# A nanobody against a Flavobacteriaceae gliding motility-associated domain

A tryptophan, set in a loop between an arginine and a glycine, was the landmark of this site. Beside it ran strands bearing a mix of aromatic, aliphatic and charged side chains. The target was a gliding motility-associated C-terminal domain-containing protein from Flavobacteriaceae, and the binder was a nanobody.

Target sequence: DNDGIPDYLDTDETVTIYNEFTPNGDGDNDTFYIEFIERYPNNNLEIYNRWGNLIYSKKGYDNTFKGVSNGRLNIDENSKLPVGTYFYVLDLGESGKEPLKGWLYINR

Starting nanobody: QVQLQESGGGLVQPGGSLRLSCAASGDISSIVFIGWYRQSPGKQRELVATIMDLGGAEHVYSVKGRFTISRENAKNAWYLQMNSLKPEDTGVYYCHAMLTRGRESWGQGTQVTVSS

Modelled complex:
Amino acid sequence: DNDGIPDYLDTDETVTIYNEFTPNGDGDNDTFYIEFIERYPNNNLEIYNRWGNLIYSKKGYDNTFKGVSNGRLNIDENSKLPVGTYFYVLDLGESGKEPLKGWLYINR
Amino acid sequence: QVQLQESGGGLVQPGGSLRLSCAASGDISSIVFIGWYRQSPGKQRELVATIMDLGGAEHVYSVKGRFTISRENAKNAWYLQMNSLKPEDTGVYYCHAMLTRGRESWGQGTQVTVSS
Repeated sequence: DNDGIPDYLDTDETVTIYNEFTPNGDGDNDTFYIEFIERYPNNNLEIYNRWGNLIYSKKGYDNTFKGVSNGRLNIDENSKLPVGTYFYVLDLGESGKEPLKGWLYINR
Repeated sequence: QVQLQESGGGLVQPGGSLRLSCAASGDISSIVFIGWYRQSPGKQRELVATIMDLGGAEHVYSVKGRFTISRENAKNAWYLQMNSLKPEDTGVYYCHAMLTRGRESWGQGTQVTVSS
């Protein structure tokens, strides 16, 4: 039902979040990939470790996270994050919509 | 803006139990993590346990197996169940919220005293 009501596509998830990647430089799954993220140029991505520390933040995320911290606890610009489980918060920038949240698995 | 209110502290004998509560109000959707910290006399405030919005929990080694952090989804409330309490657990316990965009909020603290 699309006549005079918002399309159901507008209420469905419009990105696909691939929640595991292997940033080992082999050209395969080296970044945290979010399909269709380019449709949301005002997005904001934050990634936290299991202790609640913000380890990565990017306004206008463009599929460039390779498992290297840029957060408040980044002591070394090129410090690779350990293999493990992380938590992402993705705000697509859409008024009235809650951020997408989920687990992110970094393997190598 | 998130406001946090702790409760449940008190005086308890060694080996006893207490349950701390943290109630949140305001922009609850901005909360990413809730944590419990404690400050013993003469020491810096230290992390005790954290819980993610989706329920994953971590506890520091010194309390593992004795303390459990949890969430009550229906009330925007979080708990720290403290069992097998020891005198070294004495201190002021603070609820802490990590919010989106790296913001933080702290409660005022609740005193826990473990003494014979």

Nothing here was measured: the structures and the effects on binding were a prediction model's guesses, presumably sensible ones. Numbering ran sequentially along each chain, without an antibody scheme.

At the start, the binder's framework L47 and CDR2 E58 lay against that tryptophan, target W51, and E58 formed a salt bridge with target R50. Binder V32 and F33 covered target Y48 and F87, while binder D53 and R101 paired with target K101 and D91, respectively. A script chose the swaps and made each mutant from the incumbent, the best design up to that point.

## Around the tryptophan loop

The first mutant combined F33Y in CDR1 with H59Y in CDR2, and predicted binding was reduced. Binder F33 had nestled among target Y48, W51, G52 and F87, whereas H59 only grazed W51. An added hydroxyl may have been awkward in that largely aromatic setting, but the mutant could not be placed reliably, and neither swap could be blamed alone.

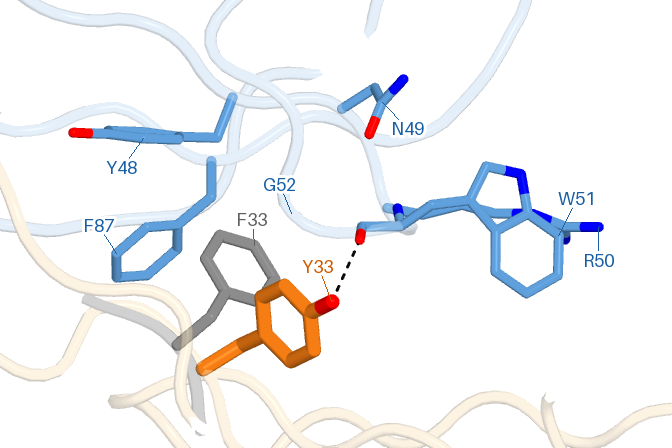
F33Y beside target Y48, W51, G52 and F87, with the old side chain gray, the new one orange and target residues blue. Each close-up shows one of several predicted models, with close polar atoms joined by dashes; the text follows the consensus of the predictions, so the two can differ.

I31P in CDR1 with T50I in CDR2 also underperformed in silico. The original contacts were light, binder I31 with target K101 and binder T50 with target R50 and W51. Proline removes a backbone NH and isoleucine removes a hydroxyl, so either might have disturbed the binder's own structure, though no dependable complex emerged to check this against.

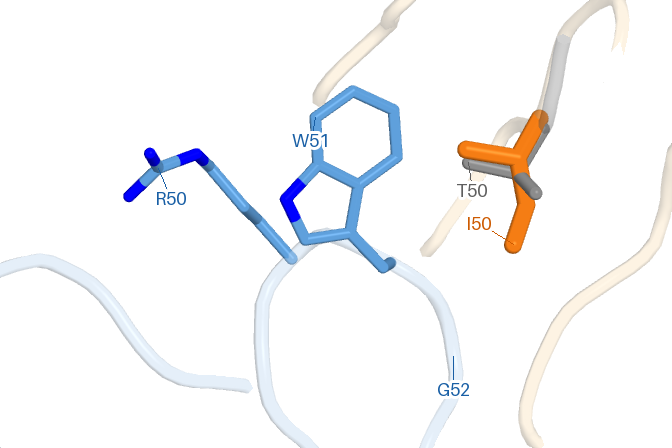
T50I laid onto the earlier design's pose, near target R50, W51 and G52.

## CDR3 along the strands

R101G, in CDR3, was predicted to improve binding and gave a new incumbent. The arginine's salt bridge to target D91 disappeared, while the backbone hydrogen bond to target E46 survived. Binder L54 also came away from target W103. These losses did not explain the gain, but they suggested that the salt bridge was dispensable in this background.

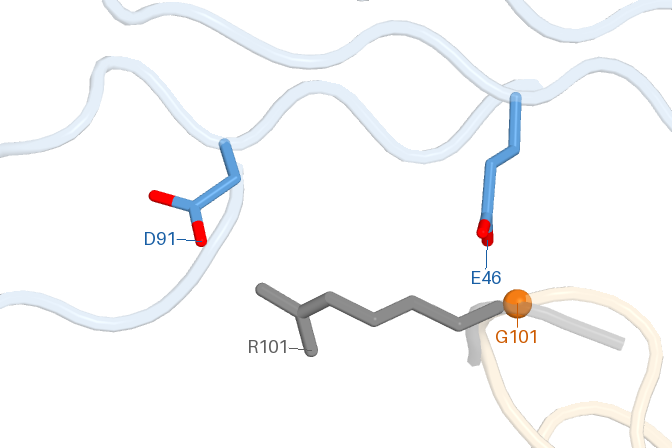
R101G with target E46 and D91.

Computed binding went up again with M98R in CDR3, which was carried forward. The methionine had rested on target Y48 and G52. Arginine stayed against Y48 and donated a hydrogen bond to the backbone of G52. Its long stem probably stood in for methionine along the ring, while its polar tip could satisfy a carbonyl as methionine could not.

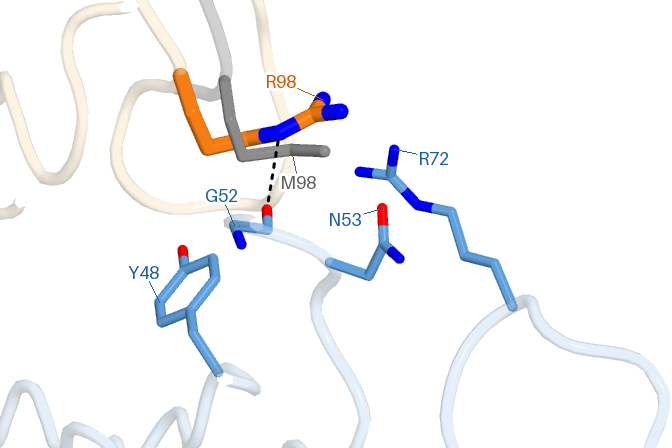
M98R among target Y48, G52, N53 and R72.

## Target Y48, K101 and their surroundings

With F33S in CDR1 and R103G in CDR3, predicted binding was essentially unchanged, and the incumbent stayed. Serine gave up the ring's contacts with target Y48 and F87 and merely brushed G52, while binder position 103 had no lasting contact in either form. Binder V32 left target V89, but binder M52 gained target G52 and binder L54 regained target W103, which perhaps made up for the missing ring.

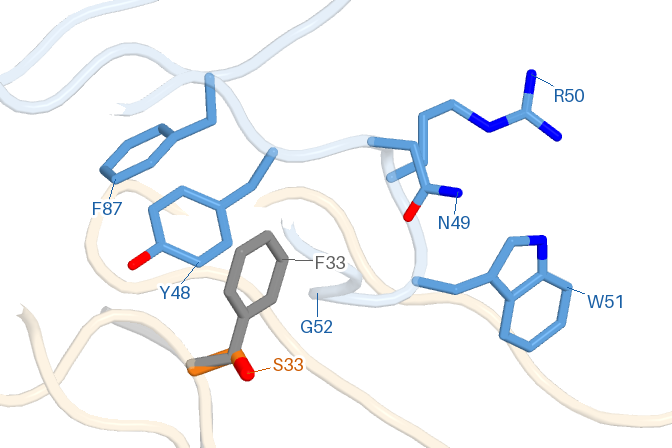
F33S facing target Y48, G52 and F87.

F33L, together with L54S and G56P in CDR2, sent computed binding sharply down. Of the phenylalanine's partners, leucine kept only target G52. Serine lost the hold that binder L54 had on target K101, although the proline settled against target W103. Thinning two hydrophobic contacts at once may have been too much, or proline may have strained CDR2.

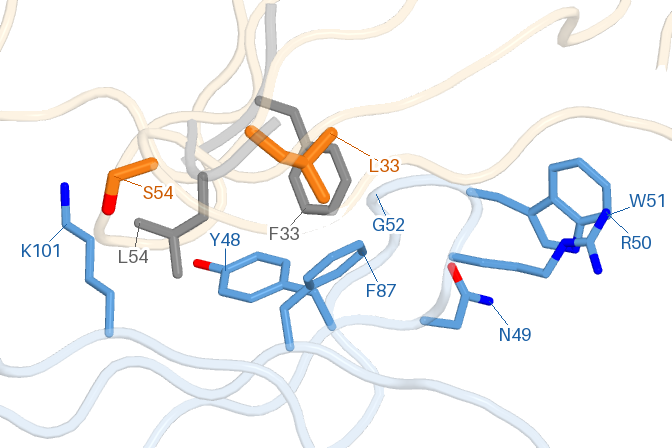
F33L and L54S with target Y48, G52, F87 and K101.

The CDR3 pair R98D and L99I was predicted to impair binding. Aspartate lost both the packing against target Y48 and the hydrogen bond to target G52, whereas binder position 99 skimmed Y48 before and after. The aspartate seemed the likelier cause, being short and unable to donate to a backbone carbonyl, but it was not tested alone.

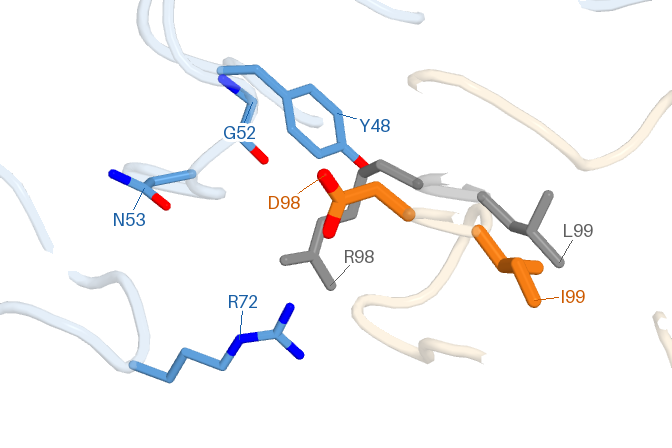
R98D and L99I near target Y48 and G52.

D53I, a single swap in CDR2, greatly reduced predicted binding. The aspartate had formed a salt bridge with target K101, which isoleucine could not do, and the mutant found no convincing position on the target. In this incumbent, the charge pair may have helped to hold CDR2 in register.

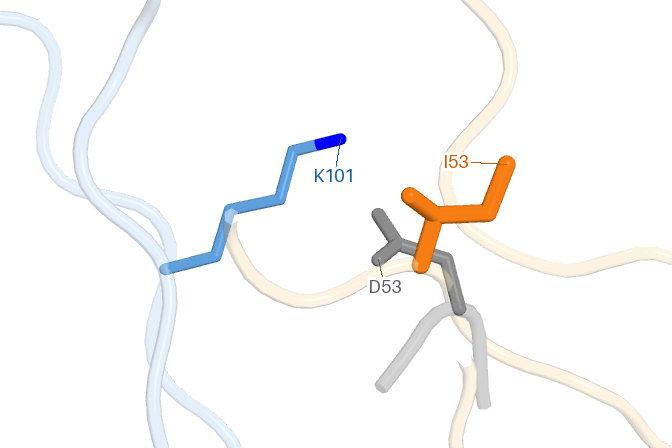
D53I opposite target K101.

A mutant carrying L54G in CDR2 and G102R in CDR3 underperformed badly in silico. Binder L54 had leaned on target K101, and binder G102 had sat just within reach of target E46, Y48 and L54. The new complex was too uncertain to read. Lost packing in one loop and added bulk and charge in the other were both plausible causes.

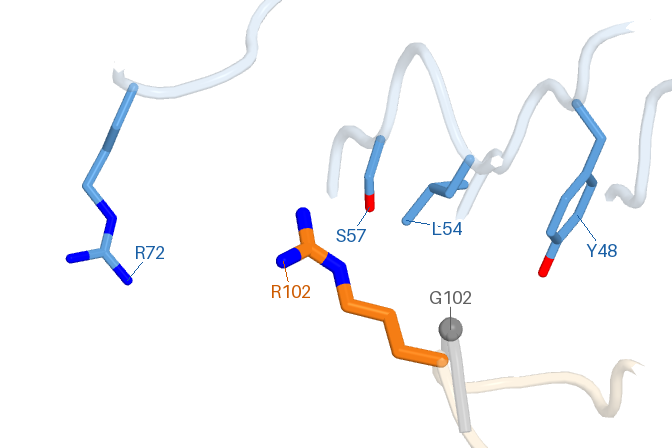
G102R near target Y48, L54, S57 and R72.

T100F in CDR3 left predicted binding about where it was, and the swap was not kept. Threonine had only grazed target E46, Y48 and V89, whereas the ring spread across target N44, E46, V89 and D91. Much of that patch was polar, so the cost of covering its carboxylates may have offset the extra packing.

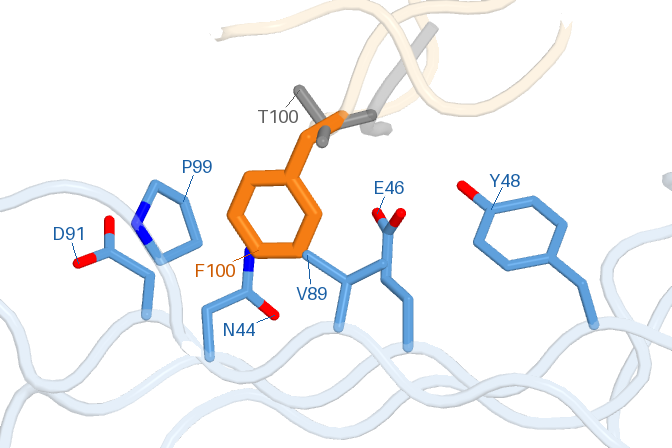
T100F over target N44, E46, V89 and D91.

Computed binding fell steeply when V32R in CDR1 was paired with R98H in CDR3. Binder V32 had fitted against target Y48 and V89, a hydrophobic spot that probably suited a long, charged side chain poorly. Histidine may also have lacked the reach for the arginine's hydrogen bond to target G52. Without a trustworthy model of the complex, both ideas remained conjecture.

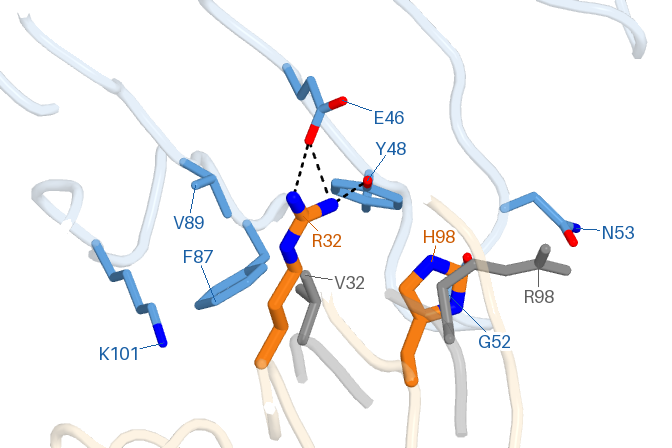
V32R and R98H with target Y48, G52 and V89.

## CDR2 against target F87 and W103

T50N, M52Y and L54F, all in CDR2, were predicted to impair binding severely. In the incumbent, binder M52 lay on target F87, binder L54 on target K101, and binder T50 at the fringe of the tryptophan loop. Two new rings so close together might have crowded the interface, but the mutant's placement was too doubtful to show it.

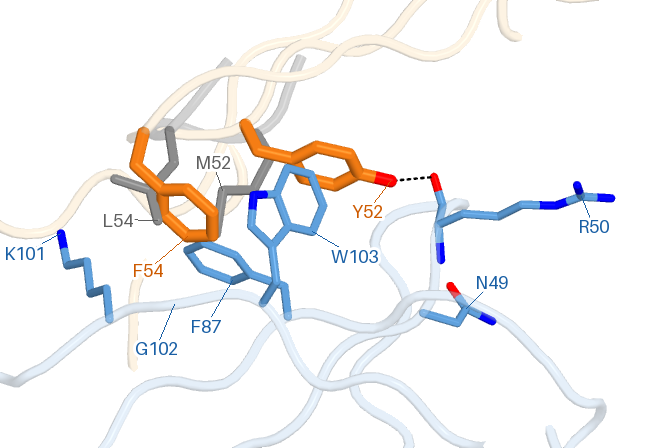
L54F and M52Y near target F87, K101 and W103.

M52F on its own reduced predicted binding. The ring kept target F87 and reached target R50 and W103, and binder D53 added packing against target K101. However, binder F33 lost its contacts with target Y48 and F87. In this background, the two phenylalanines seemed to compete for the same surface.

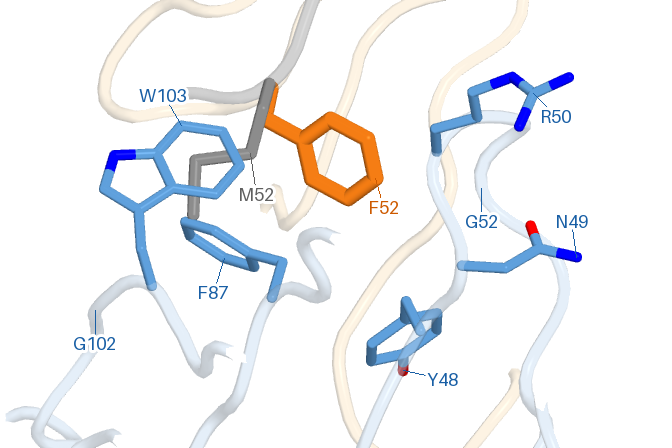
M52F among target Y48, R50, F87 and W103.

The combination of M52F, D53I and the reversion G101R outperformed the incumbent in silico and replaced it. Binder F52 now lay across target F87, G102 and W103, and binder F33 kept its partners. Binder I53 only brushed target K101, and R101 retained the backbone hydrogen bond to target E46. Binder T50 and L54 gained packing on target W51 and W103, respectively.

Taken singly, each of these three residues had fared worse than the one it replaced here. Releasing the salt bridge to target K101 may have let CDR2 shift enough to seat the new ring, which in turn made the bridge unnecessary. The credit nevertheless belonged to the whole set.

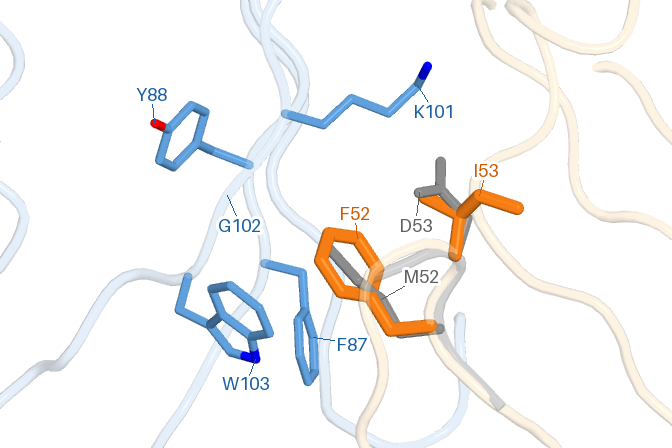
M52F and D53I with target F87, K101, G102 and W103.

## The CDR3 and CDR2 flanks

Predicted binding improved with T100F and G102Q in CDR3, and both were carried forward. Binder F100 again covered target N44, E46, V89 and D91. The glutamine rested against target L54, where glycine had made only glancing contacts with target E46 and Y48. Binder R98 lost its hydrogen bond to target G52, so that bond was apparently not essential. The earlier neutral result for T100F hinted at a role for glutamine, but the background had changed in between.

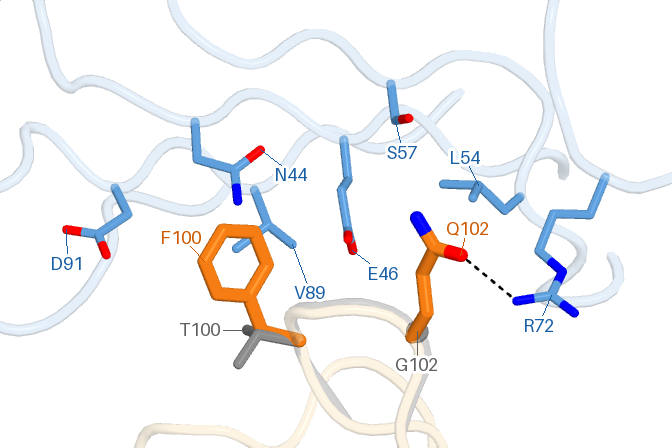
T100F and G102Q with target N44, E46, L54, V89 and D91.

G55S in CDR2 brought a large drop in computed binding. Glycine had lightly touched target F87 and W103, while serine made no consistent contact, and the effects spread widely. Binder E58 lost its packing on target R50 and W51, and binder S29 lost a backbone hydrogen bond to target K101. New hydrogen bonds, from the backbone of binder I53 to target K101 and from binder Y61 to target W51, did not compensate, nor did binder H59 meeting target F87. The loop probably relied on a conformation that glycine adopts more easily.

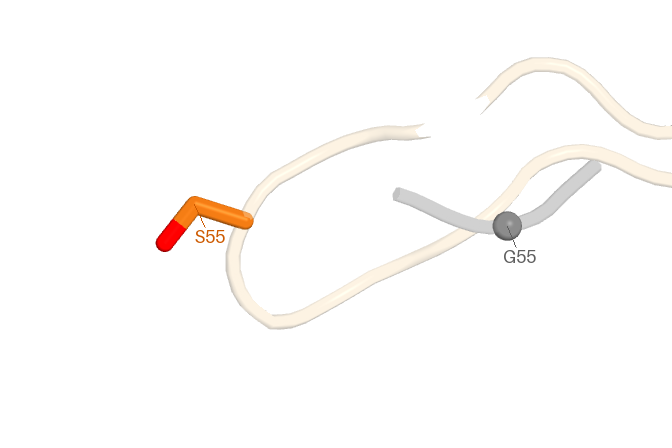
G55S, with the old binder laid onto the new pose and no target residue close enough to draw.

F33A, L54G and F100Y, one swap in each CDR, underperformed by a wide margin in silico. Alanine no longer engaged the target, and glycine traded the leucine's packing on target K101 and W103 for faint contacts with F87 and W103. Tyrosine kept target V89 and reached P99, but left N44, E46 and D91. Binder F52 moved from target G102 toward Y48 and R50, and binder V32 picked up target F87, as though both were filling the vacated space. No single swap could be held responsible.

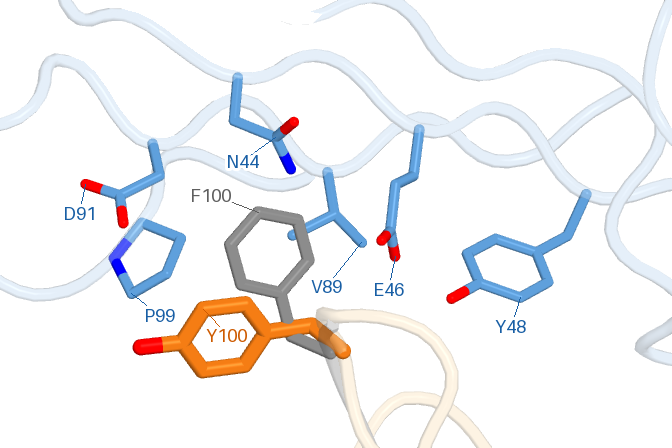
F100Y near target N44, E46, V89, D91 and P99.

## The interface as a whole

The best design was the incumbent produced by T100F and G102Q. It differed from the start by M52F, D53I, M98R, T100F and G102Q, with R101 back in place. Its predicted binding was far better than that of the starting nanobody, and its interface was modelled with confidence.

Final nanobody: QVQLQESGGGLVQPGGSLRLSCAASGDISSIVFIGWYRQSPGKQRELVATIFILGGAEHVYSVKGRFTISRENAKNAWYLQMNSLKPEDTGVYYCHARLFRQRESWGQGTQVTVSS

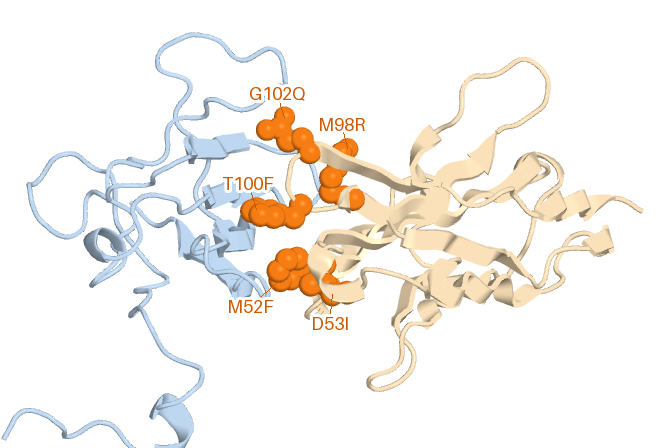
The final complex, with the target pale blue, the binder pale orange and the side chains that differ from the start as orange spheres.

The predictions favored hydrophobic cover for the target's aromatic residues: compact V32 on target Y48 and V89, F33 on target Y48 and F87, F52 on target F87 and W103, and L54 on target K101 and W103. Binder L47, T50 and E58 surrounded target W51, with the acidic E58 also pairing with target R50. The backbone at binder S29 and I31 hydrogen-bonded to target K101.

In CDR3, they favored a long arginine at 98 against target Y48, and F100 together with Q102, reaching target V89 and L54. At binder position 101, the backbone hydrogen bond to target E46 was the constant feature, with either glycine or arginine.

They disfavored serine in place of binder G55, and mutants that put aspartate at 98 or arginine at 32 or that replaced binder L54, although those last changes always came with other swaps. At binder positions 52 and 53, the thing to avoid was a partial change: phenylalanine and isoleucine were favored only together, alongside R101.